The starting design, a 63-residue minibinder, was modelled with its first strand paired along a strand of the target, a POTRA domain-containing protein from Pseudomonadota.

Target sequence: TRAATLALTFDSGPTFTIGALDVSGVRRYPEKIVHDVNPLAAGEIYDAKRITELQRQLQNTPYYASVAIDVADDVARPLDSPIHVKVSEYPYNSVRGGIGYATDTGPHIQGSYTYLDTFGAAWPLSVSGRIDQIQQYGQVQLSMPPGPRAWTNSILASYT

Starting design: GHHEKYFFFEIHFGDDTLELSFFYKDSGVTIDILFVFEDGKLSIRISIDDNGEYEEIDFEINN

The two are predicted to dock like this:
Amino acid sequence: TRAATLALTFDSGPTFTIGALDVSGVRRYPEKIVHDVNPLAAGEIYDAKRITELQRQLQNTPYYASVAIDVADDVARPLDSPIHVKVSEYPYNSVRGGIGYATDTGPHIQGSYTYLDTFGAAWPLSVSGRIDQIQQYGQVQLSMPPGPRAWTNSILASYT
Amino acid sequence: GHHEKYFFFEIHFGDDTLELSFFYKDSGVTIDILFVFEDGKLSIRISIDDNGEYEEIDFEINN
């Protein structure tokens, strides 16, 4: 079950607005990535849906193993409330592999390798392939880190 | 009636960090094993879901 970070509600107190985005846990990948995918604007009225969108955007990138977001809710200082984002970063390299069998699809084998810091600039490079009874394919994809508004660009080559 | 068997693994590594994840599924039984080596510390998590009955064991070994 996905747990939302949306538990904050206002009840008879002042209106809360969003302040600065404070990031912790960044050691490997540029902190700019967190700020670039952030959909929130300073001064925006607090909305739990918007906090959830920030978490989703961060979780959609390949760099973070975990993302935790906390919003300060000091009723004595409701305006410009800081958002605290804590990340845990994946190391640069990953290898995935798998084999399986299902009665309706038969045996299969698949694998991939990803390097997250191509050019020293956090460009993900992935090489992958899969073989089953029906098809075989391979793929190489090089992607840029996400830019403002979480846009990404990639180059992909595949063979079937 | 659907019968399936899958084994997957995932390895993340670099900078003195190593994380190994193993996943095995046989119909209604799922086994996950996670090893994390970081800063001289090894953490191991083993979890089993047997047709909805979930059990988990965690270990930590320090230098």
């Amino acid at each position: 079950t996905r747990a939302a970070t949306l538990a904050l509600t206002f009840d008879s107190g002042p209106t809360f607005t969003i302040g600065a985005l404070d990031v912790s846990g960044v050691r490997r990948y540029p902190e700019k990535i967190v700020h670039d995918v952030n959909p929130l604007a300073a001064g925006e009225i607090y909305d739990a849906k918007r906090i959830t969108e920030l978490q989703r955007q961060l979780q959609n990138t390949p760099y973070y193993a975990s993302v935790a977001i906390d919003v300060a809710d000091d009723v004595a200082r409701p305006l410009d409330s800081p958002i605290h984002v804590k990340v845990s970063e994946y190391p640069y390299n990953s290898v995935r592999g798998g084999i399986g069998y299902a009665t309706d699809t038969g045996p299969h084998i698949q694998g991939s390798y990803t390097y997250l810091d191509t050019f020293g600039a956090a460009w993900p490079l992935s090489v992958s392939g899969r073989i089953d009874q029906i098809q075989q394919y391979g793929q190489v994809q090089l992607s840029m880190p996400p830019g403002p508004r979480a846009w990404t660009n990639s180059i992909l080559a595949s063979y079937t | 009636g659907h019968h399936e068997k899958y084994f997957f693994f995932e390895i993340h590594f670099g900078d003195d960090t190593l994380e190994l994840s193993f996943f095995y599924k046989d119909s209604g039984v799922t086994i996950d094993i996670l090893f994390v080596f970081e800063d001289g510390k090894l953490s191991i998590r083993i979890s089993i879901d047997d047709n909805g009955e979930y059990e988990e064991i965690d270990f930590e070994i320090n230098n």

Binder residues Lys5, Phe7, Phe9, Ile11 and Phe13 made backbone hydrogen bonds with target Tyr101, Ile99, Gly97, Val95 and Asn93, respectively. Binder Glu10 and Asp15 formed salt bridges with target Arg96 and Arg28. Nothing was measured in a lab: every structure and effect was computed.

The first candidate changed binder glutamate 10 to tryptophan, replacing the partner of target Arg96. Against the starting design, it was predicted to bind more weakly. No reliable pose emerged, though losing the charge pair was a plausible cause.

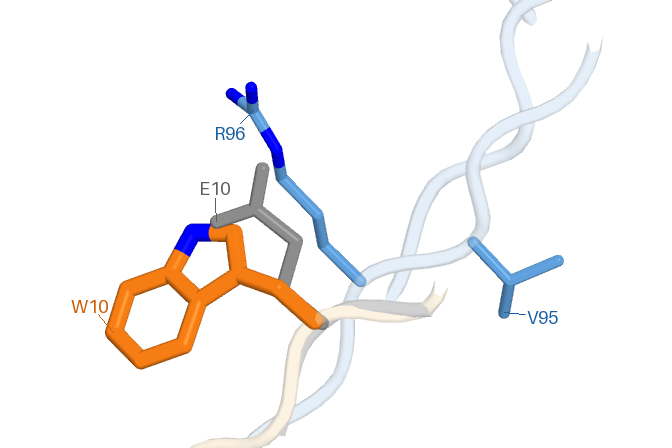
Glutamate 10 to tryptophan near target Val95 and Arg96, with the old side chain gray, the new one orange and target residues blue. These views use one predicted model apiece and draw its polar contacts as dashes; a bond that most other predictions lack is treated as absent in the text.

The next candidate changed glutamate 10 to glutamine and histidine 12 to glutamate. Glu10 had paired with target Arg96, and His12 had rested against target Tyr90, Pro91 and Ser94. The predicted grip loosened sharply. The binder could not be placed with confidence; the salt bridge was again a suspect, but either change could have been responsible.

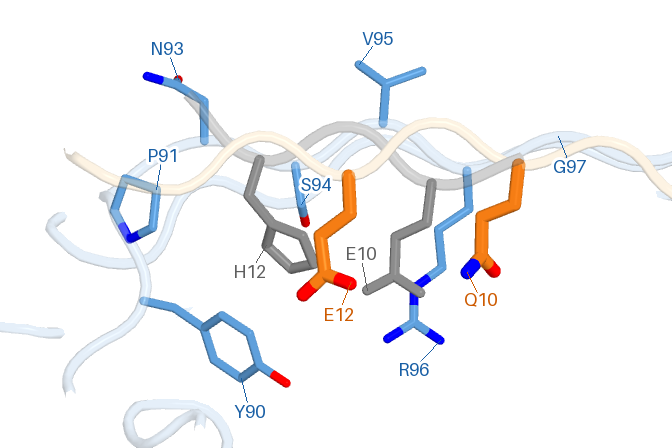
Glutamate 10 to glutamine and histidine 12 to glutamate, overlaid on the earlier pose near target Tyr90, Pro91, Ser94 and Arg96.

Histidine 3 to glutamate, glutamate 4 to histidine and lysine 5 to glutamate came together. His3 had only grazed the target, Glu4 had touched target Ala102, and Lys5 had paired with target Tyr101. Predicted binding was stronger, and this became the working design. Glu3 met target Ala102 and formed a salt bridge with target Arg130, while Glu5 hydrogen-bonded to target His108. The backbone pairing shifted: His4 took over target Tyr101, His2 bonded to target Thr103, and Tyr6 to target Ile99. Longer pairing and the new charge pair probably outweighed contacts lost at Tyr6 and Thr17.

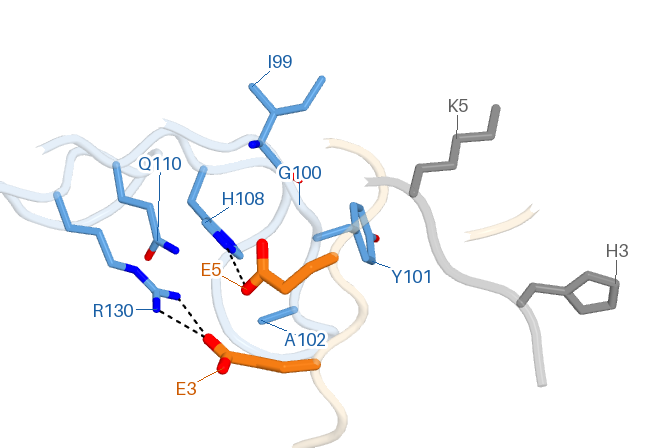
Histidine 3 to glutamate and lysine 5 to glutamate near target Ala102, His108 and Arg130, with the old binder overlaid on the new pose.

Glycine 14 to aspartate altered a residue that had just brushed target Pro91 and Asn93. The modelled hold became tighter, and the change was kept. Asp14 lay against target Pro91 and Tyr92, and both it and binder Asp16 formed salt bridges with target Arg28, replacing Asp15. An acid here apparently supplied both packing and a complementary charge.

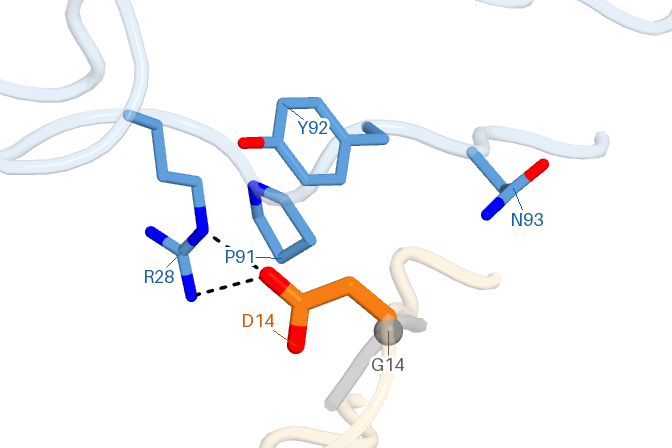
Glycine 14 to aspartate near target Arg28, Pro91 and Tyr92.

Tyrosine 6 to leucine was combined with glutamate 53 to aspartate. Tyr6 had covered target Ile99, Gly100 and Tyr101, while Glu53 had no lasting contact. This candidate was predicted to bind more weakly than the working design. Leu6 kept the backbone bond without the packing, and binder Asp16 lost target Arg28. Those losses may have mattered in this setting, but neither change was tested alone.

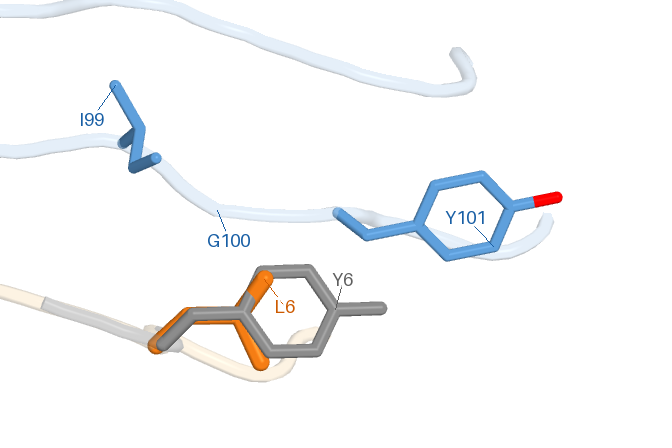
Tyrosine 6 to leucine near target Ile99, Gly100 and Tyr101.

Another candidate changed glutamate 5 to histidine, aspartate 14 to valine and threonine 17 to glutamate. Glu5 had bonded to target His108, while Asp14 and Thr17 had both engaged target Arg28 and Pro91. The computed grip loosened greatly. No dependable pose was found, so disruption around target Arg28 remained only a possible explanation.

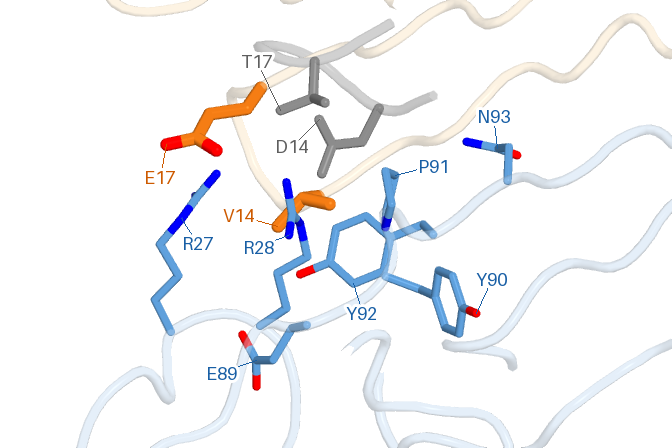
Aspartate 14 to valine and threonine 17 to glutamate, overlaid on the earlier pose near target Arg28, Pro91 and Tyr92.

Histidine 4 to tyrosine, glutamate 5 to aspartate and aspartate 14 to leucine replaced partners of target Tyr101, His108 and Arg28, respectively. Relative to the working design, predicted binding was far weaker. Tyr4 and Asp5 preserved their predecessors' hydrogen bonds, and Leu14 touched target Arg28, Pro91 and Tyr92 but could form no salt bridge. Packing seemed a poor substitute for charge there, although the other changes may have contributed.

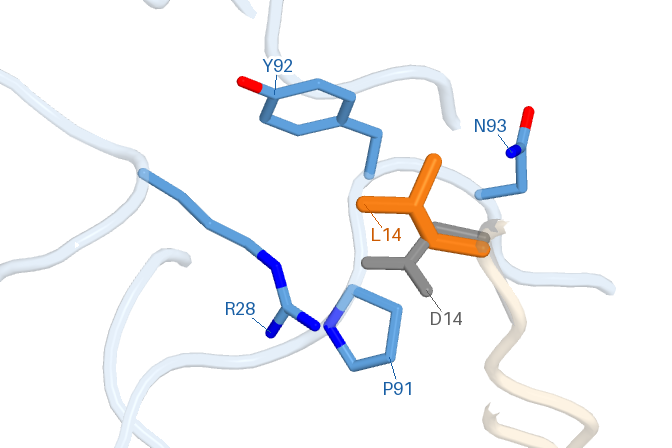
Aspartate 14 to leucine near target Arg28, Pro91 and Tyr92.

Phenylalanine 13 to alanine removed a ring that had leaned on target Asn93. The expected effect was a looser hold. Ala13 retained the backbone hydrogen bonds but lost the packing, suggesting that the side chain added something beyond strand pairing.

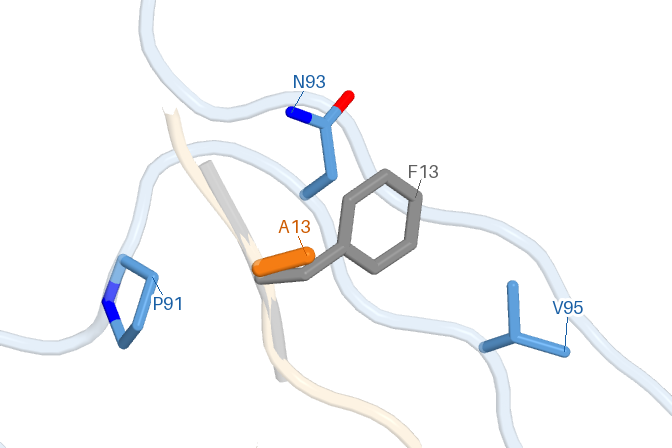
Phenylalanine 13 to alanine near target Pro91, Asn93 and Val95.

Next came tyrosine 6 to phenylalanine, phenylalanine 7 to arginine, phenylalanine 9 to alanine and phenylalanine 13 to tyrosine. The original rings had lined the target strand from Asn93 to Tyr101. The candidate was predicted to bind much more weakly than the working design. Its placement was uncertain; losing the rings at 7 and 9 was the likeliest cause on chemical grounds, as the other changes were conservative.

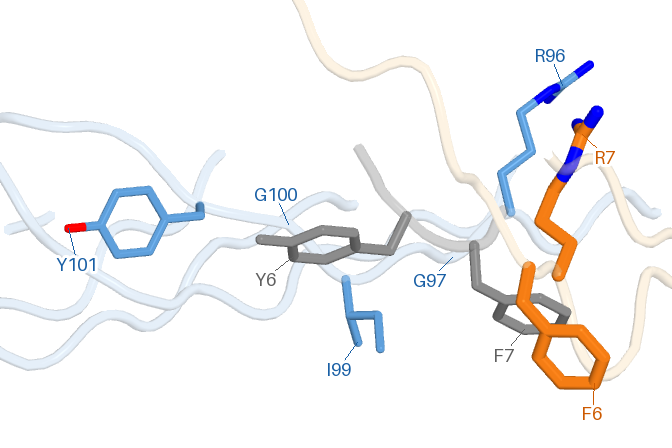
Tyrosine 6 to phenylalanine and phenylalanine 7 to arginine, overlaid on the earlier pose near target Ile99, Gly100 and Tyr101.

Histidine 2 to tyrosine accompanied phenylalanine 8 to tryptophan. His2 had bonded through its backbone to target Thr103, and Phe8 had sat on target Arg96 and Gly97. The modelled grip tightened, and both changes were carried forward. Tyr2 added packing against target Thr103, while Trp8 extended its reach to target Gly98 and Gln110. Glycines leave the backbone exposed, which may have suited a broad, flat ring, though either change could have supplied the gain.

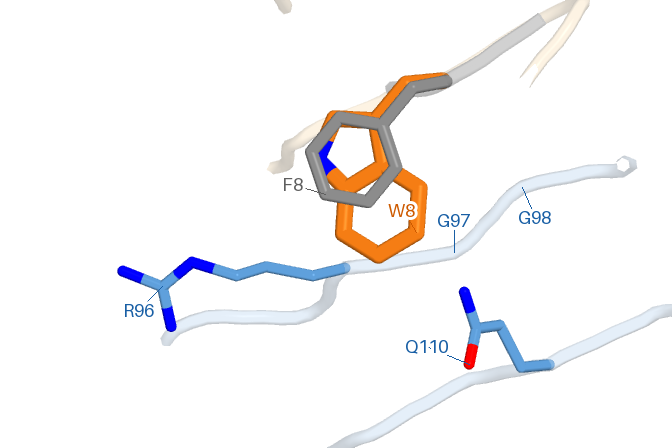
Phenylalanine 8 to tryptophan near target Arg96, Gly97, Gly98 and Gln110.

Glutamate 3 to phenylalanine was tried with phenylalanine 9 to leucine. Glu3 had engaged target Ala102, His108 and Arg130, and Phe9 had covered target Val95 through Gly97. Predicted binding was weaker than the working design's. Phe3 touched only target His108, and Leu9 kept only its backbone bond. The missing salt bridge, the reduced packing or both probably accounted for the decline.

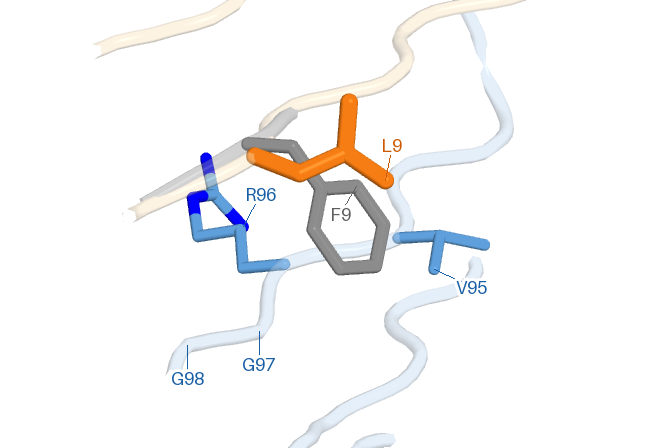
Phenylalanine 9 to leucine near target Val95, Arg96 and Gly97.

A further candidate changed tyrosine 2 to histidine, glutamate 5 to glutamine, tyrosine 6 to leucine and serine 21 to isoleucine. Tyr2 had touched target Thr103, Glu5 had bonded to target His108 and Gln110, and Tyr6 had lain on target Gly100 and Tyr101; Ser21 had no persistent contact. The predicted hold was tighter, making this the working design. His2 kept only its backbone bonds, Gln5 skimmed the target, Leu6 rested on target Ile99 and Gly100, and Ile21 found no steady partner. These contacts did not explain the gain. Leucine 6 had also appeared in a losing candidate, so its value may have depended on the accompanying changes.

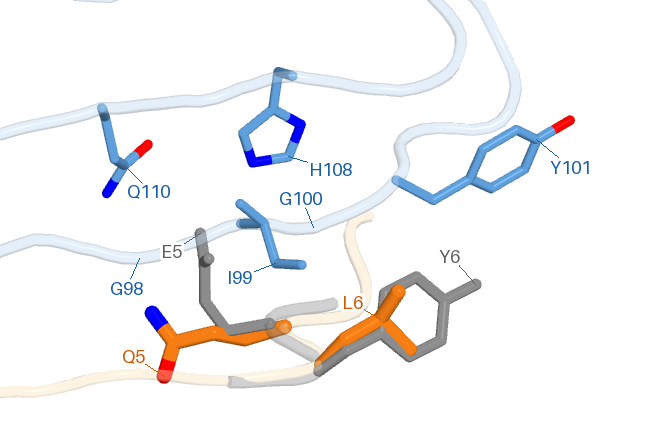
Glutamate 5 to glutamine and tyrosine 6 to leucine near target Ile99, Gly100, Tyr101, His108 and Gln110.

Glycine 1 to asparagine came with tryptophan 8 to alanine. Gly1 had grazed target Thr103 and Asp104, while Trp8 had spanned target Arg96 through Gly98 and Gln110. The computed grip loosened sharply. Asn1 made no lasting contact, and Ala8 now lay by target Ala102, suggesting that the strand had slipped without its large ring.

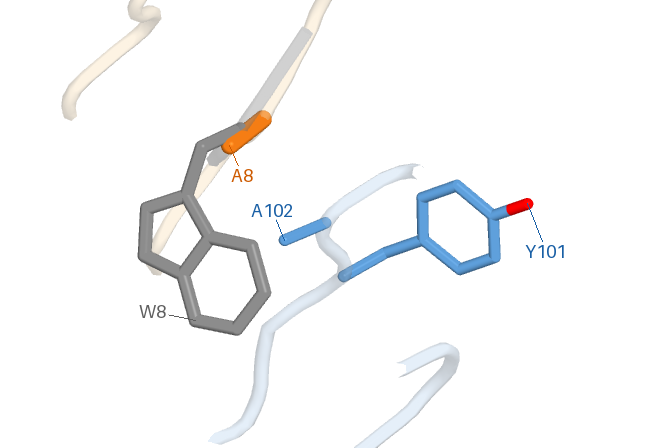
Tryptophan 8 to alanine near target Tyr101 and Ala102, with the old binder overlaid on the new pose.

Glutamate 10 to arginine, isoleucine 11 to methionine and aspartate 16 to alanine followed. Glu10 had paired with target Arg96, Ile11 had bonded to target Val95, and Asp16 had brushed target Arg27 and Arg28. Against the working design, modelled binding was far weaker. Met11 gained packing on target Val95, but Ala16 had no steady contact, and binder Leu6 and Trp8 lost some packing. Arg10 sat against target Arg96, where like charges probably repelled.

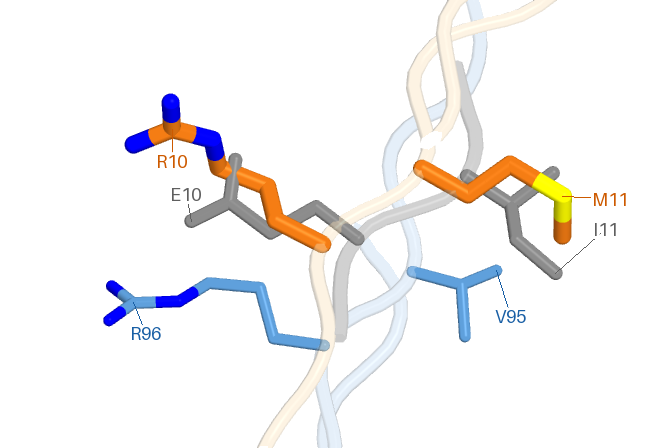
Glutamate 10 to arginine and isoleucine 11 to methionine near target Val95 and Arg96.

Phenylalanine 13 to tryptophan enlarged the ring beside target Asn93. The predicted hold stayed about the same, and phenylalanine was retained. Trp13 also reached target Ser94, Val95 and Tyr113, but the smaller ring apparently sufficed.

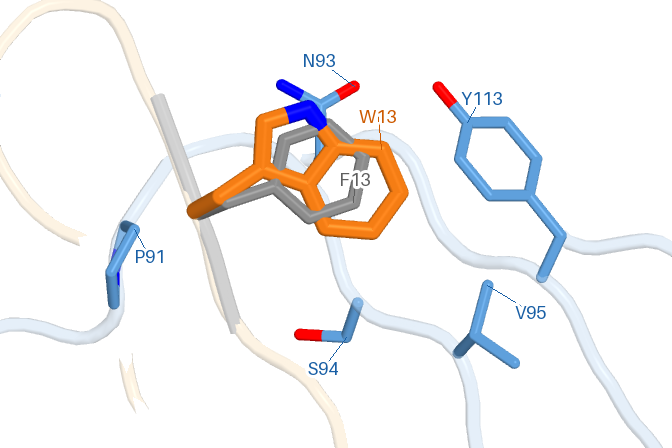
Phenylalanine 13 to tryptophan near target Asn93, Ser94, Val95 and Tyr113.

Another candidate changed glutamate 3 to leucine, phenylalanine 7 to lysine, phenylalanine 9 to tyrosine and isoleucine 11 to glutamate. The old residues had engaged target Arg130, Ile99, Val95 through Gly97, and Val95, respectively. It was predicted to bind much more weakly than the working design. The backbone bonds survived and Lys7 still touched target Ile99, but Leu3 lacked the salt bridge and Tyr9 lost its packing. Those losses, or new charges along the strand, may have been responsible.

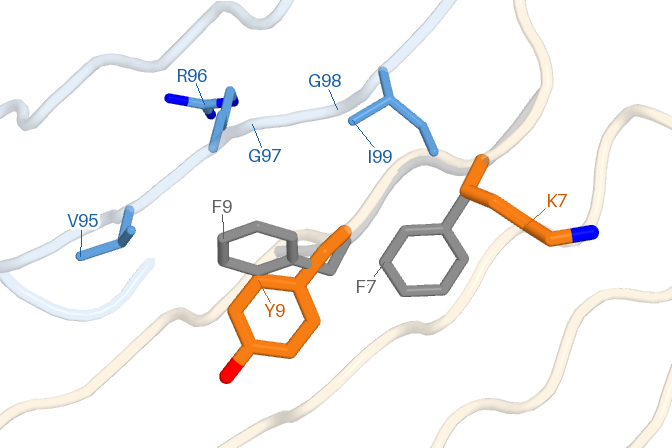
Phenylalanine 7 to lysine and phenylalanine 9 to tyrosine near target Val95 through Ile99.

The best design overall was the twelfth candidate, predicted to bind far better than the start. It carried Glu3, His4, Gln5, Leu6, Trp8, Asp14 and Ile21 in place of the original residues.

Final design: GHEHQLFWFEIHFDDDTLELIFFYKDSGVTIDILFVFEDGKLSIRISIDDNGEYEEIDFEINN

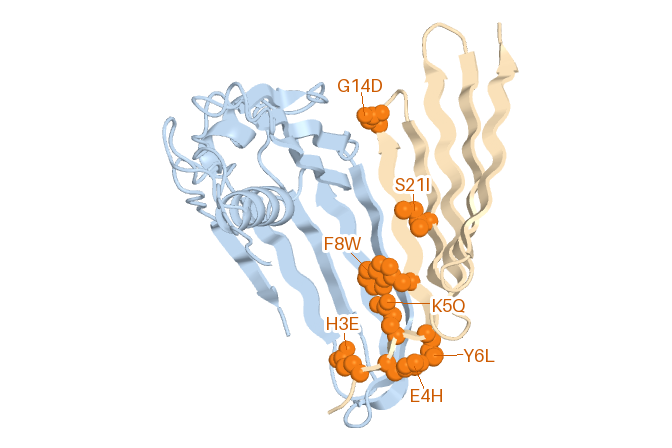
The final complex, with the target pale blue, the binder pale orange and side chains that differ from the start as orange spheres.

The predictions favored a binder strand paired with the target from Asn93 to Thr103, with acids at binder positions 3, 10 and 14 facing target Arg130, Arg96 and Arg28. They also favored aromatic packing: tryptophan at 8 over the target's glycines, phenylalanine at 7 and 9, phenylalanine or tryptophan at 13, and histidine at 12 against target Tyr90 and Pro91. Only positions 10, 13 and 14 were changed alone, so the other preferences were less certain, and positions 2, 5 and 6 each accepted more than one residue. The predictions argued against replacing those three acids with neutral or positive residues, shrinking the rings at 8, 9 and 13, and, more tentatively, placing charges at 7 and 11. Intact backbone pairing alone did not preserve predicted binding.